# Designing a nanobody against a CapF C-terminal domain

How can a binder cover a patch of greasy side chains while also satisfying the backbone groups and aspartates beside it? That was the problem posed by the β-strands and loops of this site. The target was the capsular polysaccharide assembling protein CapF C-terminal domain-containing protein from a Candidatus Woesearchaeota archaeon, and the binder was a nanobody. All structures and binding effects described here were predicted by computer, and none was measured.

Target sequence: MLQIKRIKSVFEDDRGAIFDLVDKEKISHIGMIISKKGSVRGNHFHKDAKQITYILSGKIELTAKDVSMEGTKPQTIMMEAGDIVTIPSMVAHSLKAIEDTTFLIFTDKQRCDGGYEDDTHKIEL

Starting nanobody: QVQLQESGGGLVQAGGSLRLSCAASGSIDSNAVYGWYRQAPGKQRELVAVIFGEMDNYADSVKGRFTISRDNAKNTVYLQMDSLRPEDTAVYYCNALVFTPNVRNYWGQGTQVTVSS

A model of the two together, with the target as the first chain:
Amino acid sequence: MLQIKRIKSVFEDDRGAIFDLVDKEKISHIGMIISKKGSVRGNHFHKDAKQITYILSGKIELTAKDVSMEGTKPQTIMMEAGDIVTIPSMVAHSLKAIEDTTFLIFTDKQRCDGGYEDDTHKIEL
Amino acid sequence: QVQLQESGGGLVQAGGSLRLSCAASGSIDSNAVYGWYRQAPGKQRELVAVIFGEMDNYADSVKGRFTISRDNAKNTVYLQMDSLRPEDTAVYYCNALVFTPNVRNYWGQGTQVTVSS
């Protein structure tokens, strides 16, 4: 079950505000993704890694399916700027940009040394 | 532990230019994501520009007119705003997303930009 969160500040004063987006999680890779309206990213799952997705601007239709069990139904949720979601391992996901969108992904596997790519398995949602 | 201080806002006529500065104090990882956001009265805060490493991106409404840049030696991010329009009137906020040891999102207090017609 995916839950979208909008994080509240941990500190505010006349100088500004601080938000803890990710706490007590190991993050090995950070990516910034720019998606044009109508484009689709993902269509995969990870056997071991989790992926945290944070929307900087725009709107994303996230479709997710738990592939650890047969016969599970996909779920579709909408994400807007400021929304964050944790996508666990064995959850296939697809991100369709409803408008031009910029988002960040945080993952606990590095992308270029074979960890992320070896852990990434395609599935059409 | 990070403090962001915006400066350079003010009143300017349409067609004019302003340069906003965001000075970051404290220890910032070189991998921080910096952004400029703006909020007009009665509207939600929107991303104007973002920079991460050598990658940048802009809202369509400002593309070609605004430029984000970063000076790592000064720990400062800039927003050069050219060909300003009354629709650019807003409070502009600096944002830094810092990843070590936690992922933390820091906001400054904002600086007012007012563009008169």
């Amino acid at each position: 079950m995916l839950q979208i969160k909008r994080i509240k500040s941990v500190f505010e004063d006349d100088r500004g505000a601080i938000f803890d987006l990710v706490d007590k999680e190991k993050i090995s890779h950070i990516g910034m993704i720019i998606s044009k309206k109508g484009s689709v990213r993902g269509n995969h799952f990870h056997k071991d890694a989790k992926q945290i997705t944070y929307i900087l601007s725009g709107k994303i239709e996230l479709t997710a399916k738990d592939v650890s069990m047969e016969g599970t139904k996909p779920q579709t949720i909408m994400m807007e700027a400021g929304d964050i979601v944790t996508i666990p391992s064995m959850v296939a996901h697809s991100l369709k940009a409803i408008e031009d969108t910029t988002f960040l992904i945080f993952t606990d596997k590095q992308r270029c040394d074979g960890g992320y790519e070896d852990d990434t398995h395609k599935i059409e949602l | 532990q990070v403090q962001l201080q915006e400066s350079g806002g003010g009143l300017v006529q349409a067609g004019g230019s302003l340069r906003l500065s965001c000075a970051a104090s404290g220890s910032i990882d070189s991998n921080a994501v910096y952004g400029w956001y703006r909020q007009a009265p009665g509207k939600q805060r929107e991303l104007v520009a973002v920079i991460f490493g050598e990658m940048d991106n802009y809202a369509d409404s400002v593309k070609g007119r605004f430029t984000i840049s970063r000076d790592n030696a000064k720990n400062t991010v800039y927003l050069q705003m050219d060909s300003l329009r009354p629709e650019d009137t807003a409070v502009y906020y600096c944002n830094a997303l810092v990843f070590t040891p936690n992922v933390r999102n820091y906001w400054g207090q904002g600086t007012q930009v007012t563009v008169s017609s």

Residues are numbered sequentially along each chain, without an antibody numbering scheme. In the starting model, the nanobody's CDR3 and the framework after it formed backbone hydrogen bonds along the target's Arg15 to Val22, while CDR2 lay against the target's Ile30, Met32 and Ile34. Every swap was made in the nanobody, and each round was compared with the best design so far.

Round 1. N57L+V103M was predicted to destabilize the complex greatly. In CDR2, Asn57 had touched the target's Ile34 and hydrogen-bonded to its Thr102. In CDR3, Val103 had paired its backbone with the target's Leu21 and Val22 and touched its Phe106. The variant could not be placed reliably, so its contacts were unknown. Leucine has no side-chain hydrogen bond to offer and methionine needs more room than valine, so either could have been responsible.

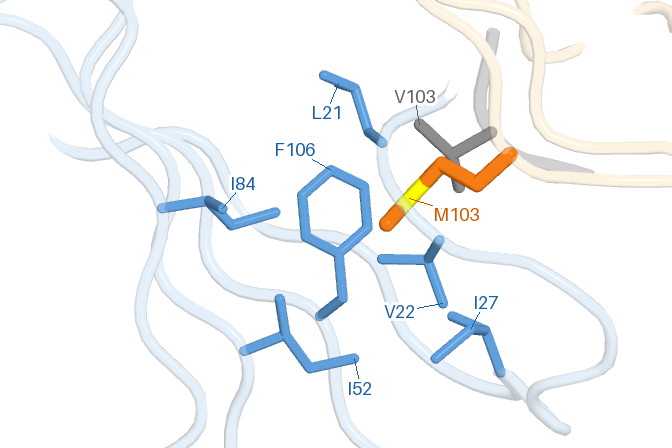
V103M near the target's Leu21, Val22 and Phe106, with the old side chain gray, the new one orange and target residues blue. In every panel, a dashed line is a polar contact in that particular model; the description keeps to bonds found in a majority of the models.

Round 2. F99Y+N102I, both in CDR3, was predicted to stabilize the complex. Phe99 had rested against the target's Ile30 and Phe106, whereas Tyr99 met its Ile27 and hydrogen-bonded to that residue's backbone. Ile102 gave up the asparagine's hydrogen bond to the target's Asp23 but lay against both Asp20 and Asp23. The tyrosine hydroxyl may have anchored the loop, although the credit could not be divided. Both swaps were carried forward.

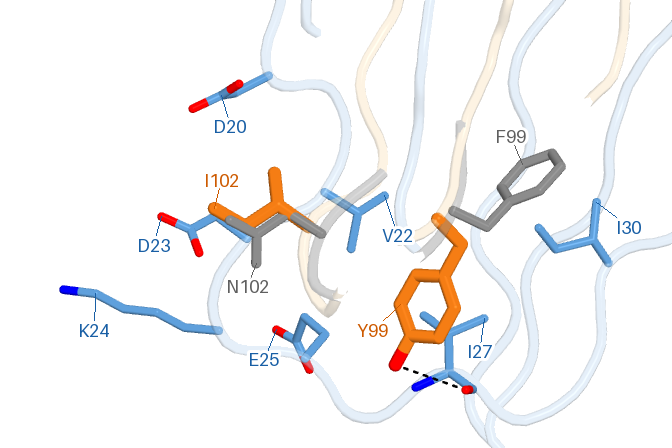
F99Y and N102I beside the target's Asp20, Asp23, Ile27 and Ile30.

Round 3. N105M, on its own, was predicted to stabilize the complex. This CDR3 position kept its backbone bond to the target's Phe19 and its contacts with Phe19 and Leu21. A hydrogen bond to the target's Tyr54 gave way to packing against that residue, which the nanobody's Leu97 stopped touching. A flexible, nonpolar chain probably suited these greasy neighbors better than an amide, which is costly to strip of water. Met105 was kept.

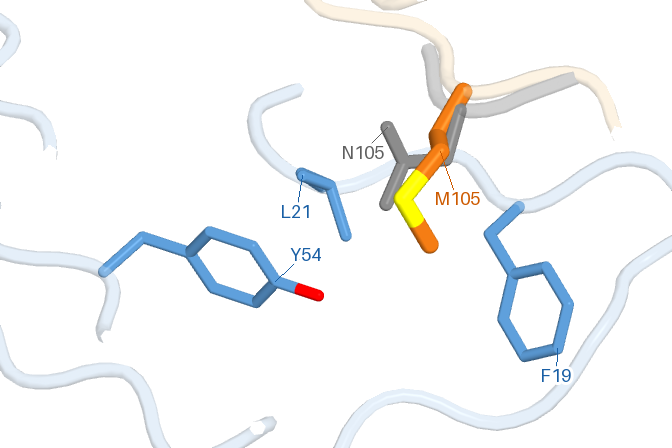
N105M among the target's Phe19, Leu21 and Tyr54.

Round 4. N57F+M105F brought a large predicted destabilization. Phe57 still touched the target's Ile34 but lost the bond to its Thr102. Phe105 kept its backbone bond, yet its side chain left the target's Phe19 and reached Leu56 and Leu104. The nanobody's Phe52 lost the target's Ile30 and Gly31, while its Asp60 gained a salt bridge to the target's Lys36. Such scattered changes suggested that the binder had shifted to accommodate one or both rings.

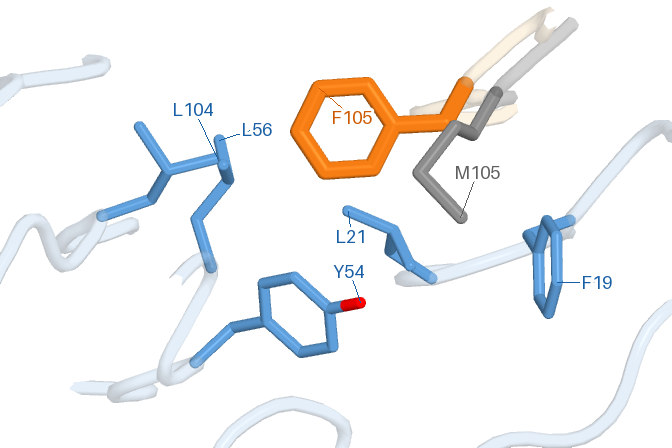
M105F with the target's Phe19, Leu21, Tyr54, Leu56 and Leu104.

Round 5. S30D+F52L left predicted stability about the same and was not kept. Position 30, in CDR1, had no lasting contact with the target as either residue. In CDR2, Leu52 retained the target's Ile30 and Met32 and lost Gly31, so a smaller nonpolar side chain appeared able to cover this patch.

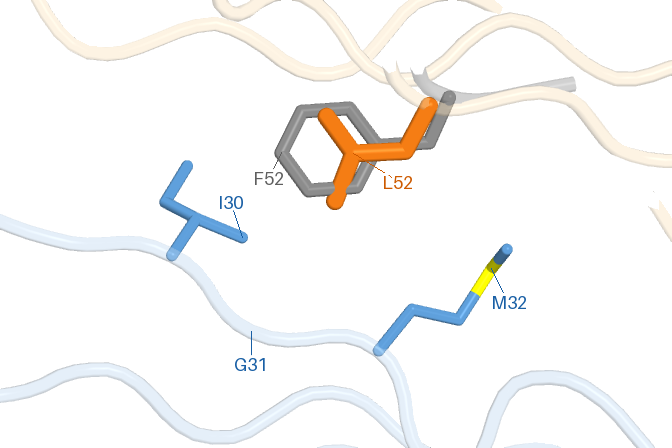
F52L against the target's Ile30, Gly31 and Met32.

Round 6. N57S+I102W made no clear difference to predicted stability. Ser57 preserved both the contact with the target's Ile34 and the hydrogen bond to its Thr102, as a small polar replacement might. Trp102 exchanged the target's Asp20 for Val22, stayed against Asp23 and hydrogen-bonded to its backbone. The new contacts brought no net gain, and neither swap was kept.

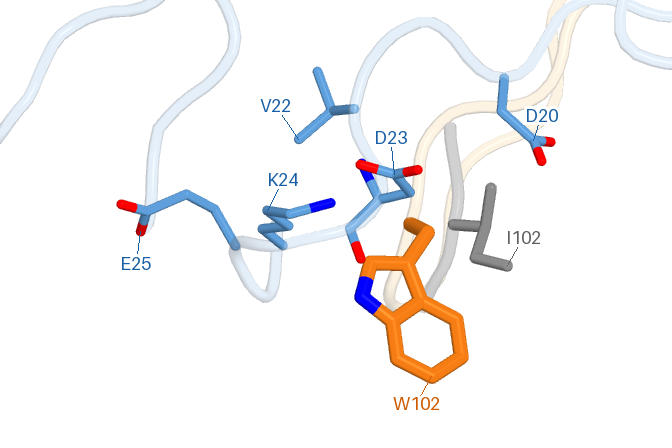
I102W near the target's Asp20, Val22 and Asp23.

Round 7. M55E+V103L was predicted to destabilize the complex. In CDR2, Met55 had covered the target's Met32 and Ile34, but Glu55 only grazed Met32. Leu103 kept the valine's contacts and added the target's Ile27, while the nanobody's Leu97 lost the target's Leu104. Putting a carboxylate on a greasy patch was a plausible cost, though the longer leucine may also have disturbed the fit.

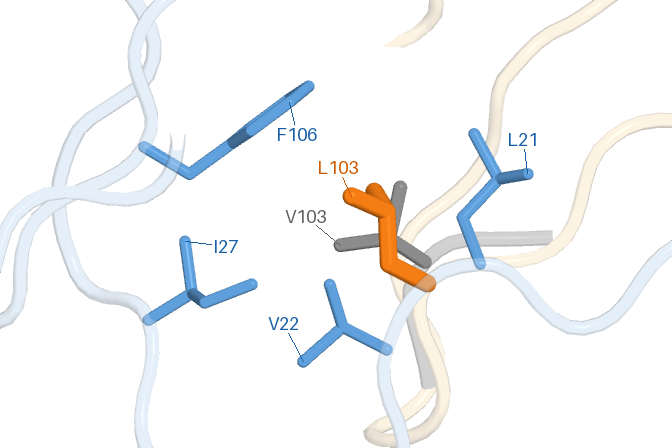
V103L beside the target's Leu21, Val22, Ile27 and Phe106.

Round 8. L97I+P101G, both in CDR3, was predicted to stabilize the complex. Ile97 kept the target's Leu21 and Leu104 and traded Phe106 for Tyr54. Position 101 made only glancing contact, with the target's Val22 and Glu25 as proline and Glu25 alone as glycine. Isoleucine's branching may have fitted better, or glycine may have let the loop relax. Both were carried forward.

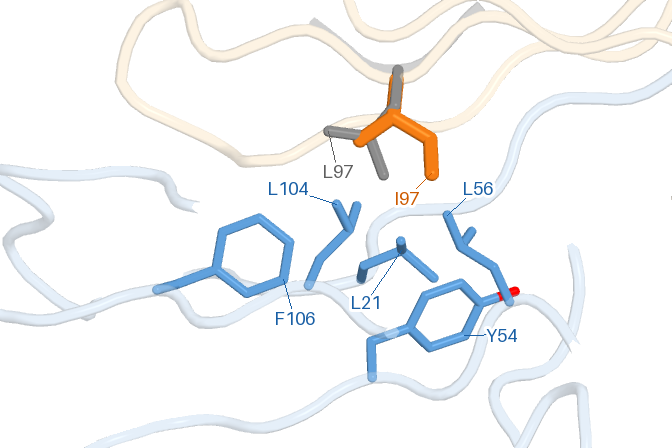
L97I among the target's Leu21, Tyr54, Leu104 and Phe106.

Round 9. M105F, now alone, was predicted to destabilize the complex severely. Phe105 had the same backbone bond and the same target neighbors as methionine: Phe19, Leu21 and Tyr54. Only the contact between the nanobody's Ile97 and the target's Tyr54 disappeared, which hardly explained so large a loss. A rigid ring may have crowded a space that methionine could bend into. This swap could therefore have accounted for round 4 without any help from N57F.

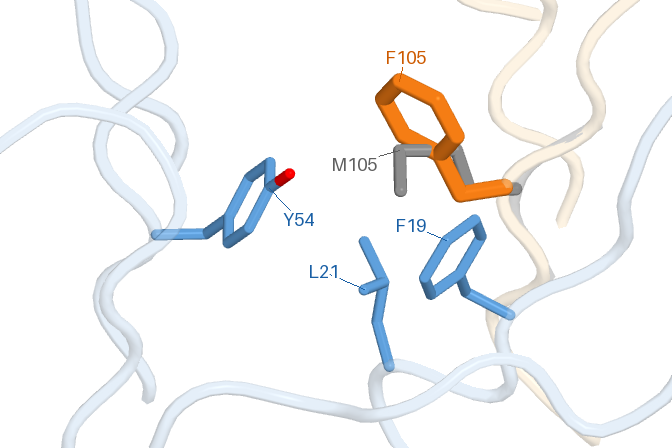
M105F with the target's Phe19, Leu21 and Tyr54.

Round 10. I102R+V103L was predicted to destabilize the complex. Arg102 formed salt bridges with the target's Asp20 and Asp23, and Leu103 reproduced the valine's contacts, but the nanobody's Ile97 lost the target's Leu104. Position 97 had lost that same contact in round 7, casting suspicion on the leucine. Salt bridges often gain little when they must compete with water, and here they did not rescue the pair.

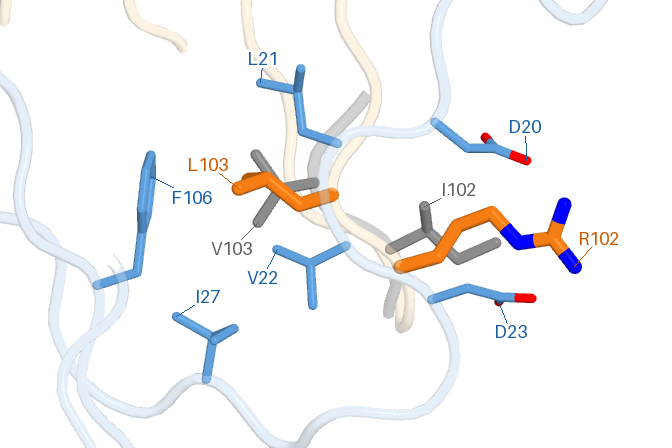
I102R and V103L with the target's Asp20, Leu21, Val22, Asp23 and Phe106.

Round 11. I102V+Y106M left the complex about as stable in the prediction and was not adopted. Val102 still met the target's Asp20 and Asp23, and Met106, in CDR3, took over the tyrosine's contact with the target's Ile18. Neither position seemed to need its exact side chain.

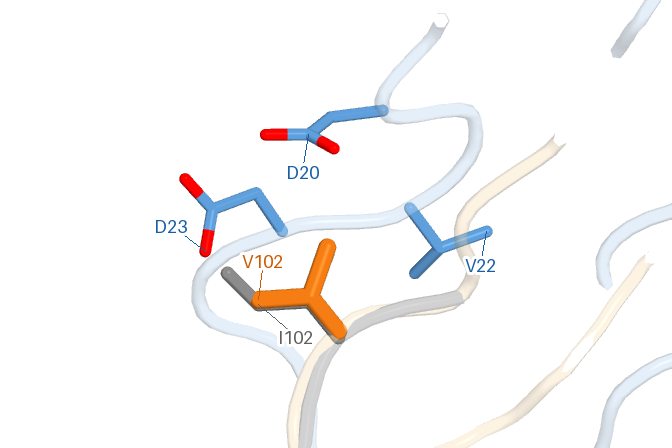
I102V next to the target's Asp20, Val22 and Asp23.

Round 12. V33F+Y99K was predicted to destabilize the complex. In CDR1, Phe33 added the target's Met32 and Leu56 to the valine's contact with its Leu104. Lys99 lay along the target's Ile27 and Ile30 but lacked the tyrosine's hydrogen bond to the Ile27 backbone. That lost bond, a charge beside nonpolar residues, or crowding by the new ring could each have contributed.

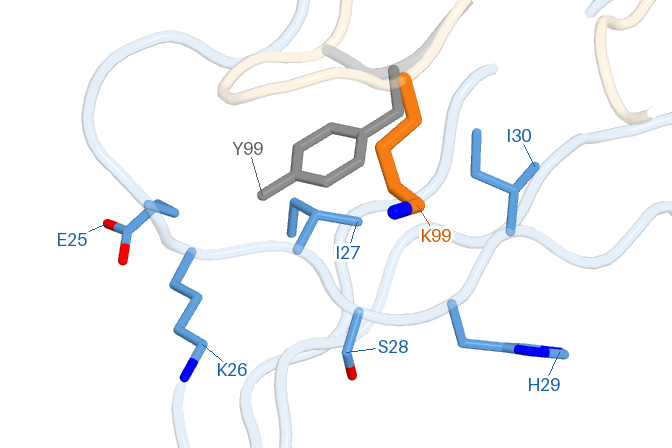
Y99K near the target's Ile27 and Ile30.

Round 13. I97V+R104W gave a sharp predicted destabilization. The shorter Val97 kept the target's Leu21 and Leu104 but exchanged Tyr54 for Phe106. In CDR3, Trp104 touched the target's Ile18 and Asp20, but could not replace the arginine's salt bridge to Asp20. Losing that charge pair was a likely cost, perhaps compounded by looser packing around the valine.

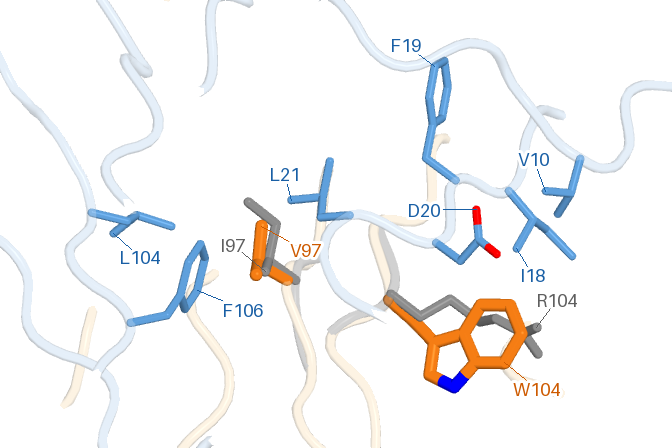
I97V and R104W with the target's Ile18, Asp20, Leu21, Leu104 and Phe106.

Round 14. M55D+R104F was predicted to destabilize the complex. Asp55, like glutamate before it, lost the target's Ile34 and only brushed Met32. Phe104 rested against the target's Asp20 without a salt bridge and lost Ile18. Each swap repeated a chemical mismatch from an earlier losing pair, though neither was tested alone.

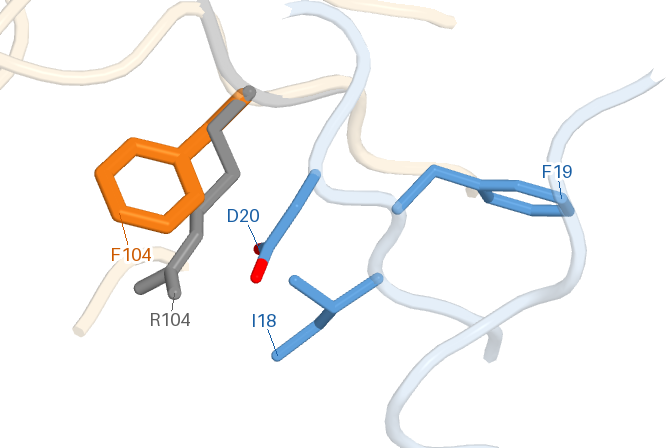
R104F beside the target's Ile18, Phe19 and Asp20.

Round 15. D56M+Y106R had no clear effect on predicted stability and was set aside. Position 56, in CDR2, only skimmed the target's Ile34 before and after. Arg106 maintained the contact with the target's Ile18, presumably through the hydrocarbon part of its long side chain.

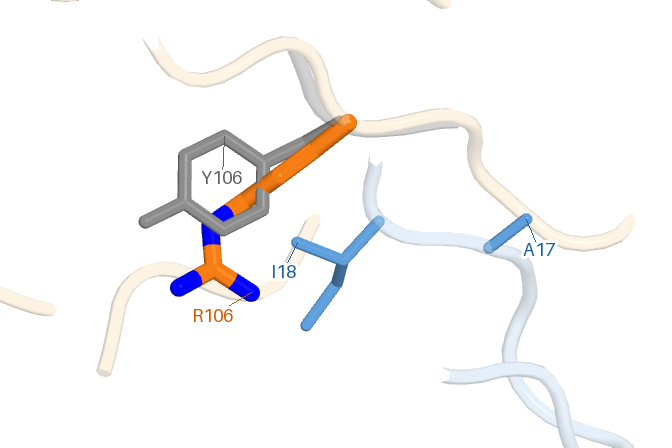
Y106R near the target's Ala17 and Ile18.

Round 16. V50L+V103T was predicted to destabilize the complex heavily. In CDR2, Leu50 reached beyond the target's Met32 to its Leu56 and Thr102, while the nanobody's Leu47 lost the target's Leu56 and its Met55 lost the target's Ile34. Thr103 kept the backbone pairing but lost side-chain contact with the target's Leu21. Threonine resembles valine in shape, so its hydroxyl may have been unwelcome among nonpolar neighbors. The larger leucine may also have displaced the residues around it.

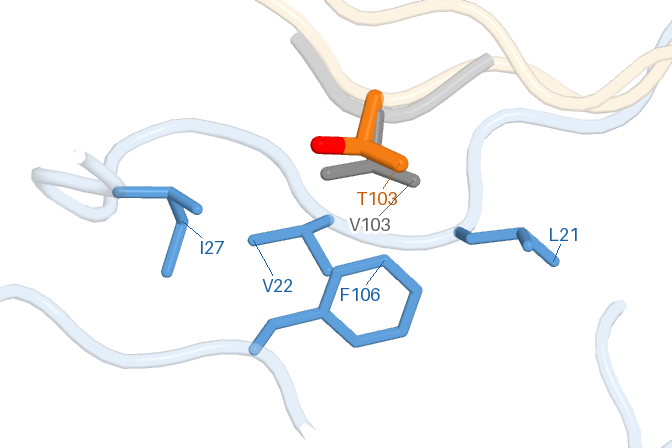
V103T with the target's Leu21, Val22 and Phe106.

Round 17. F52I+V103F was predicted to destabilize the complex. Ile52 kept the same target contacts as leucine had in round 5. Phe103 retained its backbone bonds, but its ring left the target's Leu21 for Ile27, Ser28 and Ile30. The nanobody's Ile97 lost the target's Tyr54 and Leu104, and its Tyr99 lost the bond to the target's Ile27. The ring seemed to win contacts at its neighbors' expense.

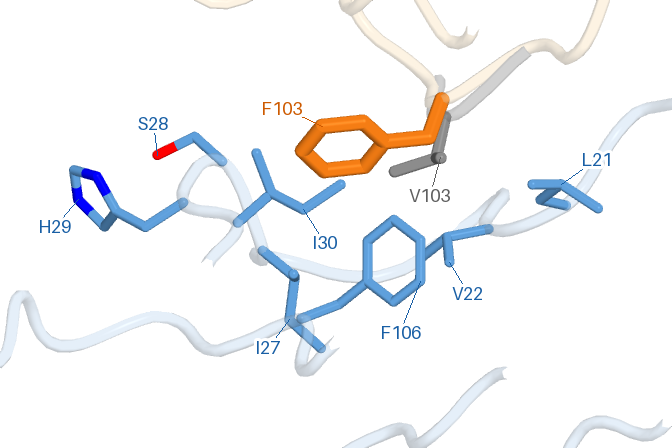
V103F among the target's Leu21, Val22, Ile27, Ser28, Ile30 and Phe106.

Round 18. I102W+Y106V was predicted to destabilize the complex. Trp102 touched only the target's Asp23, losing Asp20 without the backbone bond seen in round 6. Val106 still reached the target's Ile18. Valine may have covered it less well than the longer residues did, but the contacts did not settle which swap mattered.

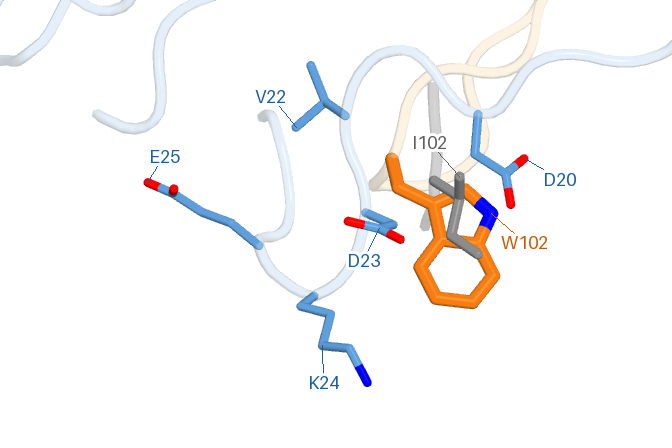
I102W near the target's Asp20, Val22 and Asp23.

The best design overall came from round 8. It carried L97I+F99Y+P101G+N102I+N105M, all in CDR3, and was predicted to form a far more stable complex than the starting nanobody, with a confidently modelled interface.

Final nanobody: QVQLQESGGGLVQAGGSLRLSCAASGSIDSNAVYGWYRQAPGKQRELVAVIFGEMDNYADSVKGRFTISRDNAKNTVYLQMDSLRPEDTAVYYCNAIVYTGIVRMYWGQGTQVTVSS

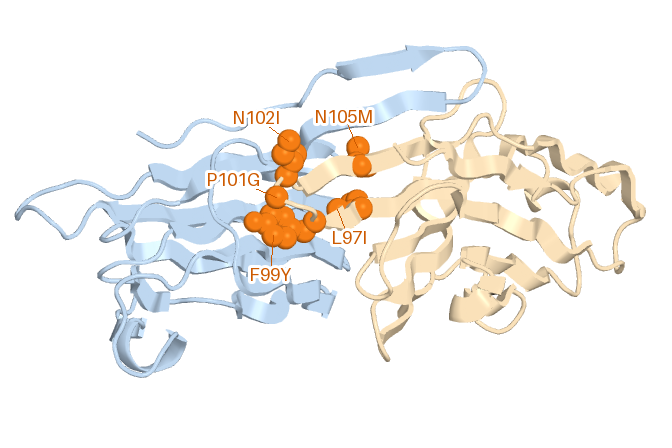
The whole final complex, with the target pale blue, the binder pale orange and side chains that differ from the start as orange spheres.

The predictions favored a binder that paired with the target's exposed backbone, through nanobody residues 103, 105, 107 and 109, and laid well-fitted nonpolar side chains beside it. The clearest preference was at nanobody position 105, where flexible methionine outperformed both asparagine and phenylalanine against the target's Phe19, Leu21 and Tyr54.

The remaining preferences came from paired swaps and were less certain. In the nanobody, they pointed to compact Val103 against the target's Leu21 and Val22, Ile97 against its Tyr54 and Leu104, Tyr99 bonded to its Ile27 backbone, and Arg104 opposite its Asp20. Over the target's Met32 and Ile34, they favored nonpolar residues at nanobody positions 50, 52 and 55, with a small polar residue at 57 to reach the target's Thr102. Nanobody positions 30, 56, 102 and 106 allowed some variety.

The predictions argued against phenylalanine at nanobody position 105, a larger or polar residue at 103, an acid at 55 and an aromatic replacement for Arg104. Added bulk at 33 or 50 was also suspect, since extra contacts did not by themselves make a better predicted complex.